Mutating an antibody Fv against a bacterial antibiotic biosynthesis monooxygenase

The target was a bacterial antibiotic biosynthesis monooxygenase: MSKTAVIAKIVAAPGRRDEAVSVLEKLFSAVSEEPGTEQYILHTDTRDEDTIWMYELYTDDEALAVHSSSETMAIVFGEIGPLLGAAPELIVLEAKRAKATDV

The starting Fv, numbered sequentially along each chain, was: VH: QVQLVESGPGRVKPSQTLSLTCTVSGDSIDGYSDYLNWIRQPAGKELEWIGRIIIGFGPLYNPSLKSRVTISVDRSKNEFSLTLNSVTAADTAVYFCGRDRQSLKDDYWGQGTLVTVSS VL: AIQMTQSPSTLSASVGDRVTITCRASQDINNNLAWYQQKPGKAPKLLIYDASTLYSGVPTRFSGSGSGTEFTLTISSLQPDDFASYYCQQYGVYVTFGRGTKVEIK

All structures and binding effects described here came from computation rather than measurement.

The binder was first altered by VH F57I in CDR-H2, with VL G92F and V93S in CDR-L3. Its predicted grip was thereby greatly loosened. VH F57 had sat among hydrophobic target residues A8, I10, F77, P88 and L90, VL G92 had grazed target A87, and VL V93 had lain along target L84, G85 and A86. The variant could not be placed reliably, so no single mutation could be blamed.

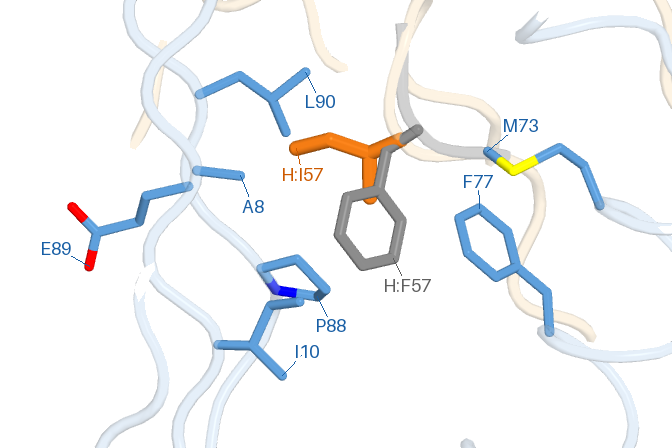
VH F57I overlaid on the earlier pose, with the old side chain gray, the new orange, and target residues including I10, F77 and L90 blue. Each close-up shows one of several predicted models, with close polar atoms joined by dashes; the text counts only contacts that most of the models share.

The VH I54P form was predicted to perform worse than the running best. In CDR-H2, isoleucine had rested against target P88, whereas proline made no lasting contact. A new contact between VL V93 and target G81 apparently did not compensate.

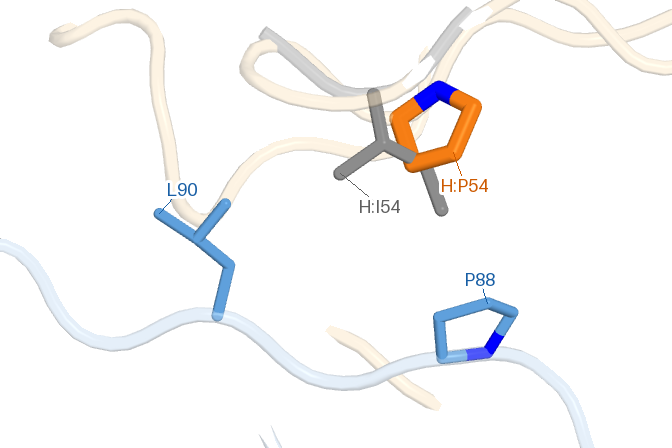
VH I54P beside target P88 and L90.

As a result of VH Y32M, Y35R and G58D, computed affinity decreased sharply. In CDR-H1, VH Y32 had covered target L64 and V92, while VH Y35 had met target A87 and hydrogen-bonded to the P88 backbone. VH G58 had brushed target F77. No trustworthy pose emerged, though two new charges may have suited this largely nonpolar surface poorly.

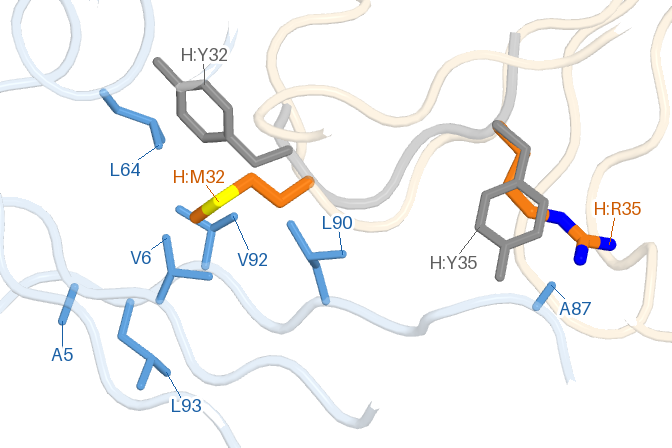
VH Y32M and Y35R overlaid on the earlier pose, near target L64, A87 and V92.

The VH P59R variant's expected affinity stayed about level with the running best. This CDR-H2 proline had only skimmed target F77, and arginine skimmed both F77 and S68, suggesting a tolerant position at the rim. The mutation was not kept.

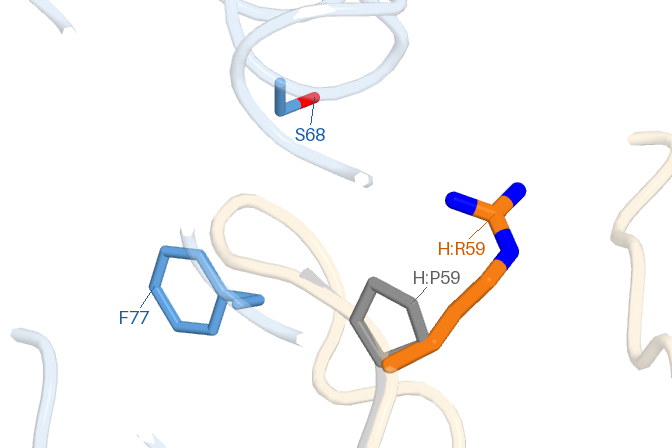
VH P59R beside target S68 and F77.

The binder was next altered by VH Y32D, which left its modelled grip much as it was. Aspartate traded the ring's contacts with target L64 and V92 for a hydrogen bond to the V92 backbone, while VH Q102 lost its bond to the target L90 backbone. Gains and losses may have cancelled, and tyrosine stayed.

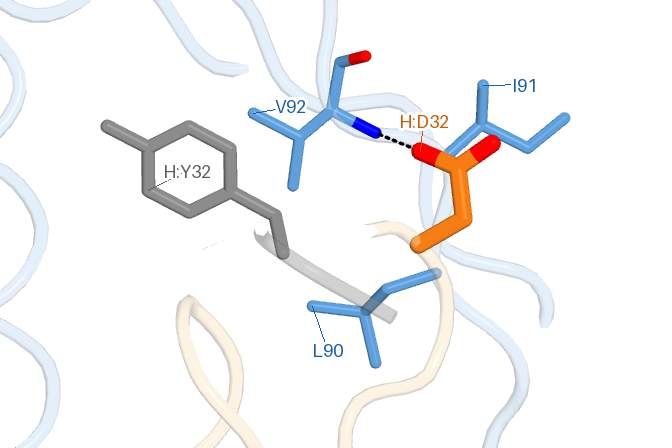
VH Y32D near target L90, I91 and V92, with the old binder overlaid on the new pose.

Against the target, the VL Y94V form performed worse than the running best in the prediction. The CDR-L3 tyrosine had lain against target G81, where the absence of a side chain lets a ring approach the helix backbone. Valine made no persistent contact, perhaps because it was too short.

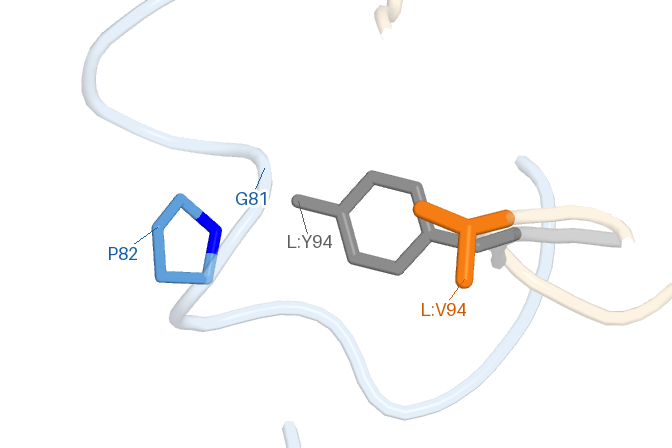
VL Y94V beside target G81 and P82.

With VH G58A, predicted affinity decreased. Alanine pressed against target M73 and F77, where glycine had only brushed F77. However, VH F57 lost target I10, and VH Q102 lost its bond to target L90. Even one added methyl group may have nudged CDR-H2 out of its seat.

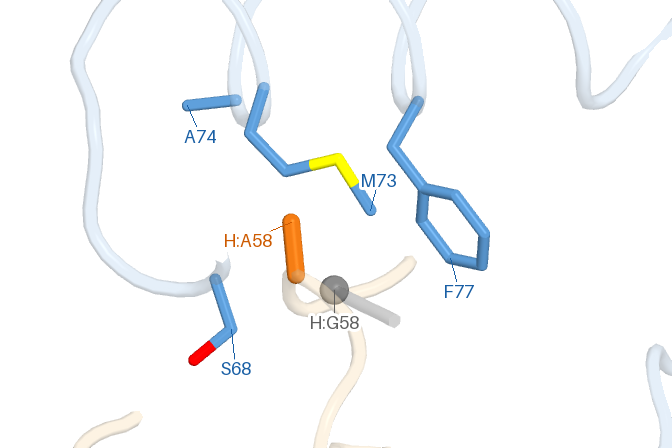
VH G58A near target M73, A74 and F77.

The VH Y35W, P59M and Q102K variant's computed affinity sank below the running best. Tryptophan still met target A87 but, lacking tyrosine's hydroxyl, did not bond to the P88 backbone. Lysine in CDR-H3 gave up glutamine's contact with target E89 and its bond to L90. Methionine reached target A74, while VH F57 lost target A8. Weaker anchoring along the target backbone was a plausible cause.

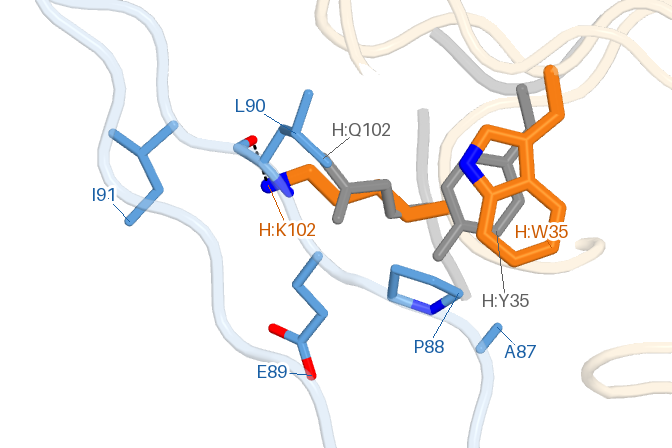
VH Y35W and Q102K along target A87 to I91.

The binder was altered by VH Y35N and P59A with VL Y94W, and its predicted grip loosened. Neither asparagine nor tryptophan held the contacts of the tyrosine it replaced, while alanine still skimmed target F77. Elsewhere, VH F57 exchanged target A8 for M73, VL V93 exchanged target G85 for G81, and VH Q102 again lost its hydrogen bond. The cost could not be assigned to one mutation.

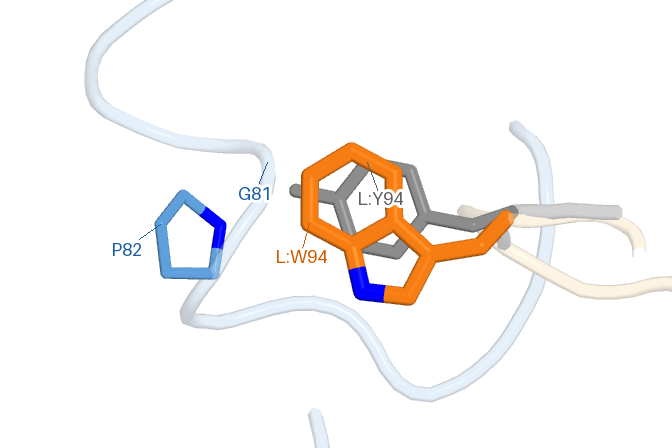
VL Y94W beside target G81 and P82.

The form carrying VH F57L with VL G92V and V93Y was computed to perform worse than the running best. Leucine kept target F77, P88 and L90 but lost A8 and I10. VL V92 gained target G85 and a backbone-to-backbone hydrogen bond with A87. VL Y93 left target G85 and A86 to span I80, G81, L84 and P88, bonding to the F77 backbone. These new light-chain contacts did not add up to a better overall fit.

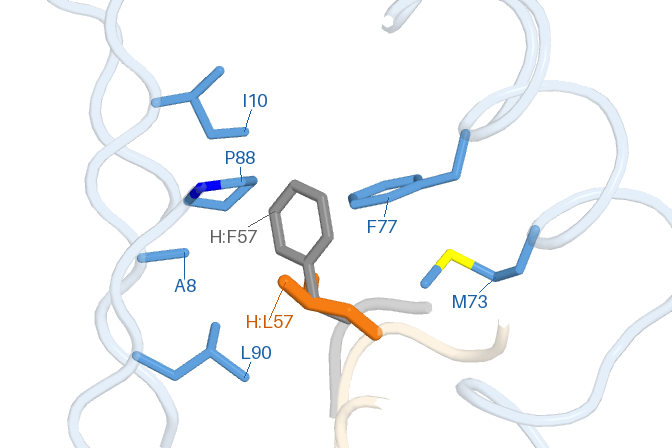
VH F57L among target A8, I10, F77, P88 and L90.

As a result of VL V93W alone, modelled affinity fell steeply, and no dependable pose was found. Valine had fitted against the target loop at L84, G85 and A86, so the much larger indole probably lacked room.

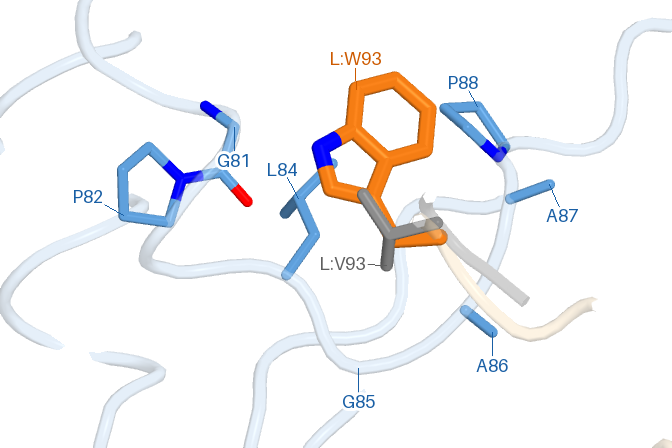
VL V93W overlaid on the earlier pose, near target L84, G85 and A86.

The VH F57M variant's predicted affinity rose above the running best, until then the starting design. Methionine retained target I10, F77, P88 and L90, though not A8, and framework residue VH K66 gained target G78. A flexible, unbranched chain may have followed this hydrophobic patch better than a rigid ring or branched isoleucine and leucine. The mutation was carried forward.

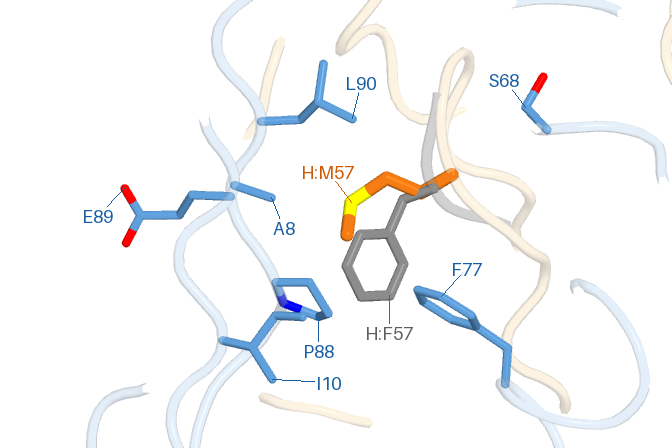
VH F57M among target A8, I10, F77, P88 and L90.

That binder was altered by VH S33G, I54L and L60F with VL G92Q. Its computed grip was thereby tightened, and all four were kept. In CDR-H2, VH F60 extended leucine's contacts with target F77 and P88 to G81 and L84. VL Q92 met target G85 and paired its backbone with that of A87. VH L54 preserved the target P88 contact, and VH G33 eased off target L90 as VH Y32 reached it, while VH K66 lost target G78. Broader hydrophobic coverage and backbone pairing probably helped, but neither was tested alone.

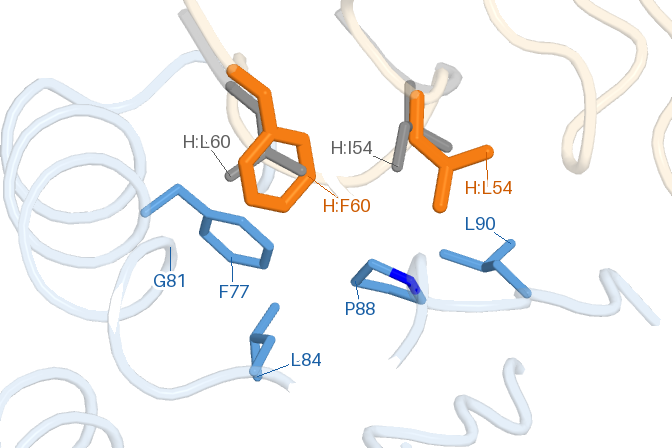
VH L60F and I54L near target F77, G81, L84 and P88.

The form adding VH I55V and S103R with VL N32Y was predicted to outperform the running best, and replaced it. In CDR-L1, tyrosine reached target A86, where asparagine had made no stable contact. VH position 55 still only grazed target L90, and VH position 103 stayed disengaged. VH Y32 left target L90, settled against D61 and hydrogen-bonded to the D61 and A65 backbones. The gain could therefore have been direct, indirect or both.

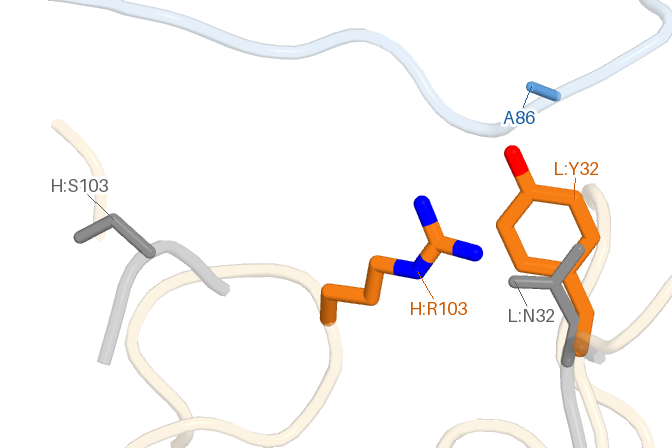
VL N32Y and VH S103R, shown with target A86.

As a result of VH G58A, F60L and R103S with VL Q92G, expected affinity decreased greatly. VH L60 only brushed target F77 and G81, and VL G92 lost the hydrogen bonds to target G85 and A87. VH A58 again pressed on target M73 and F77, while VH position 103 remained uninvolved. VH Y32 lost its bond to target A65, and VH M57 lost a regained contact with target A8. Since G58A had been unfavorable alone, the three reversions could not take all the blame.

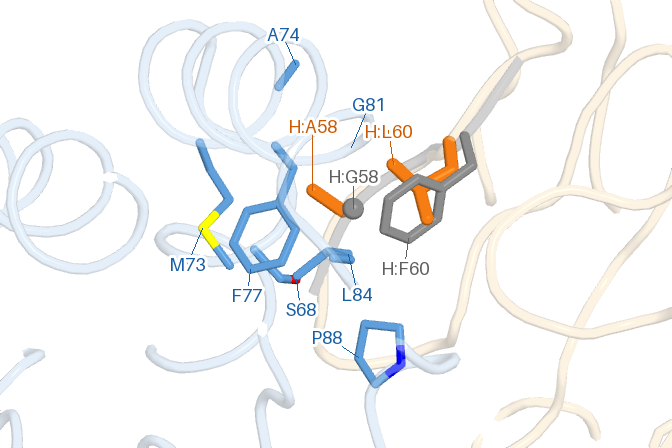
VH F60L and G58A near target M73, F77, G81 and L84.

With VH Y32F and P59V plus VL Y94L, the variant's modelled affinity stayed about level with the running best, and it was not adopted. Phenylalanine lost tyrosine's hydrogen bonds but covered target D61, L64, A65 and V92, and valine skimmed target F77. Both VL L94 and VH F60 lacked the earlier contact with target G81. The contacts did not explain why this was tolerated when VL Y94V was not.

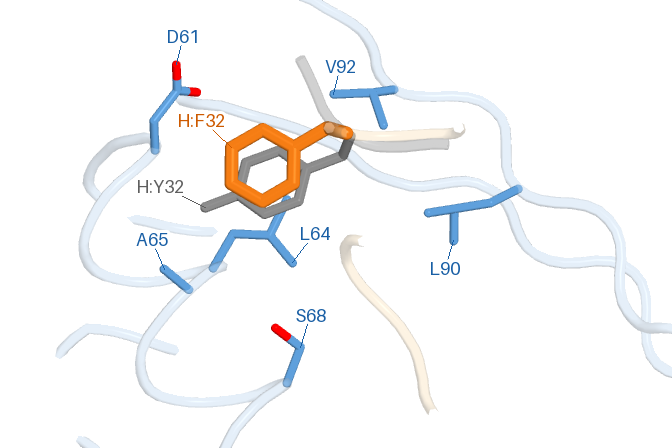
VH Y32F near target D61, L64, A65 and V92.

The best design overall, predicted to bind far better than the start, carried VH S33G, I54L, I55V, F57M, L60F and S103R with VL N32Y and G92Q: VH: QVQLVESGPGRVKPSQTLSLTCTVSGDSIDGYGDYLNWIRQPAGKELEWIGRILVGMGPFYNPSLKSRVTISVDRSKNEFSLTLNSVTAADTAVYFCGRDRQRLKDDYWGQGTLVTVSS VL: AIQMTQSPSTLSASVGDRVTITCRASQDINNYLAWYQQKPGKAPKLLIYDASTLYSGVPTRFSGSGSGTEFTLTISSLQPDDFASYYCQQYQVYVTFGRGTKVEIK

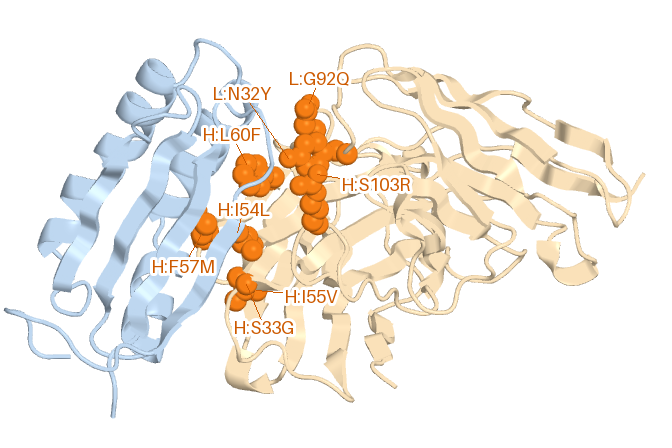
The final complex, with the target pale blue, the binder pale orange and side chains changed from the start as orange spheres.

The predictions favored a hydrophobic CDR-H2 over the target patch around I10, F77, P88 and L90: flexible methionine at VH 57, an aliphatic side chain at VH 54 and glycine at VH 58. Phenylalanine at VH 60, glutamine at VL 92 and tyrosine at VL 32 were also favored, though only tested in combinations. The favored hydrogen bonds went to the target backbone, notably from VH Y35, VH Q102 and VL Q92, while compact VL V93 suited the target loop and tyrosine remained the safest choice at VL 94. VH 32 and 59 tolerated change. The predictions disfavored proline at VH 54, a side chain at VH 58, tryptophan at VL 93, valine at VL 94 and every combination that replaced VH Y35.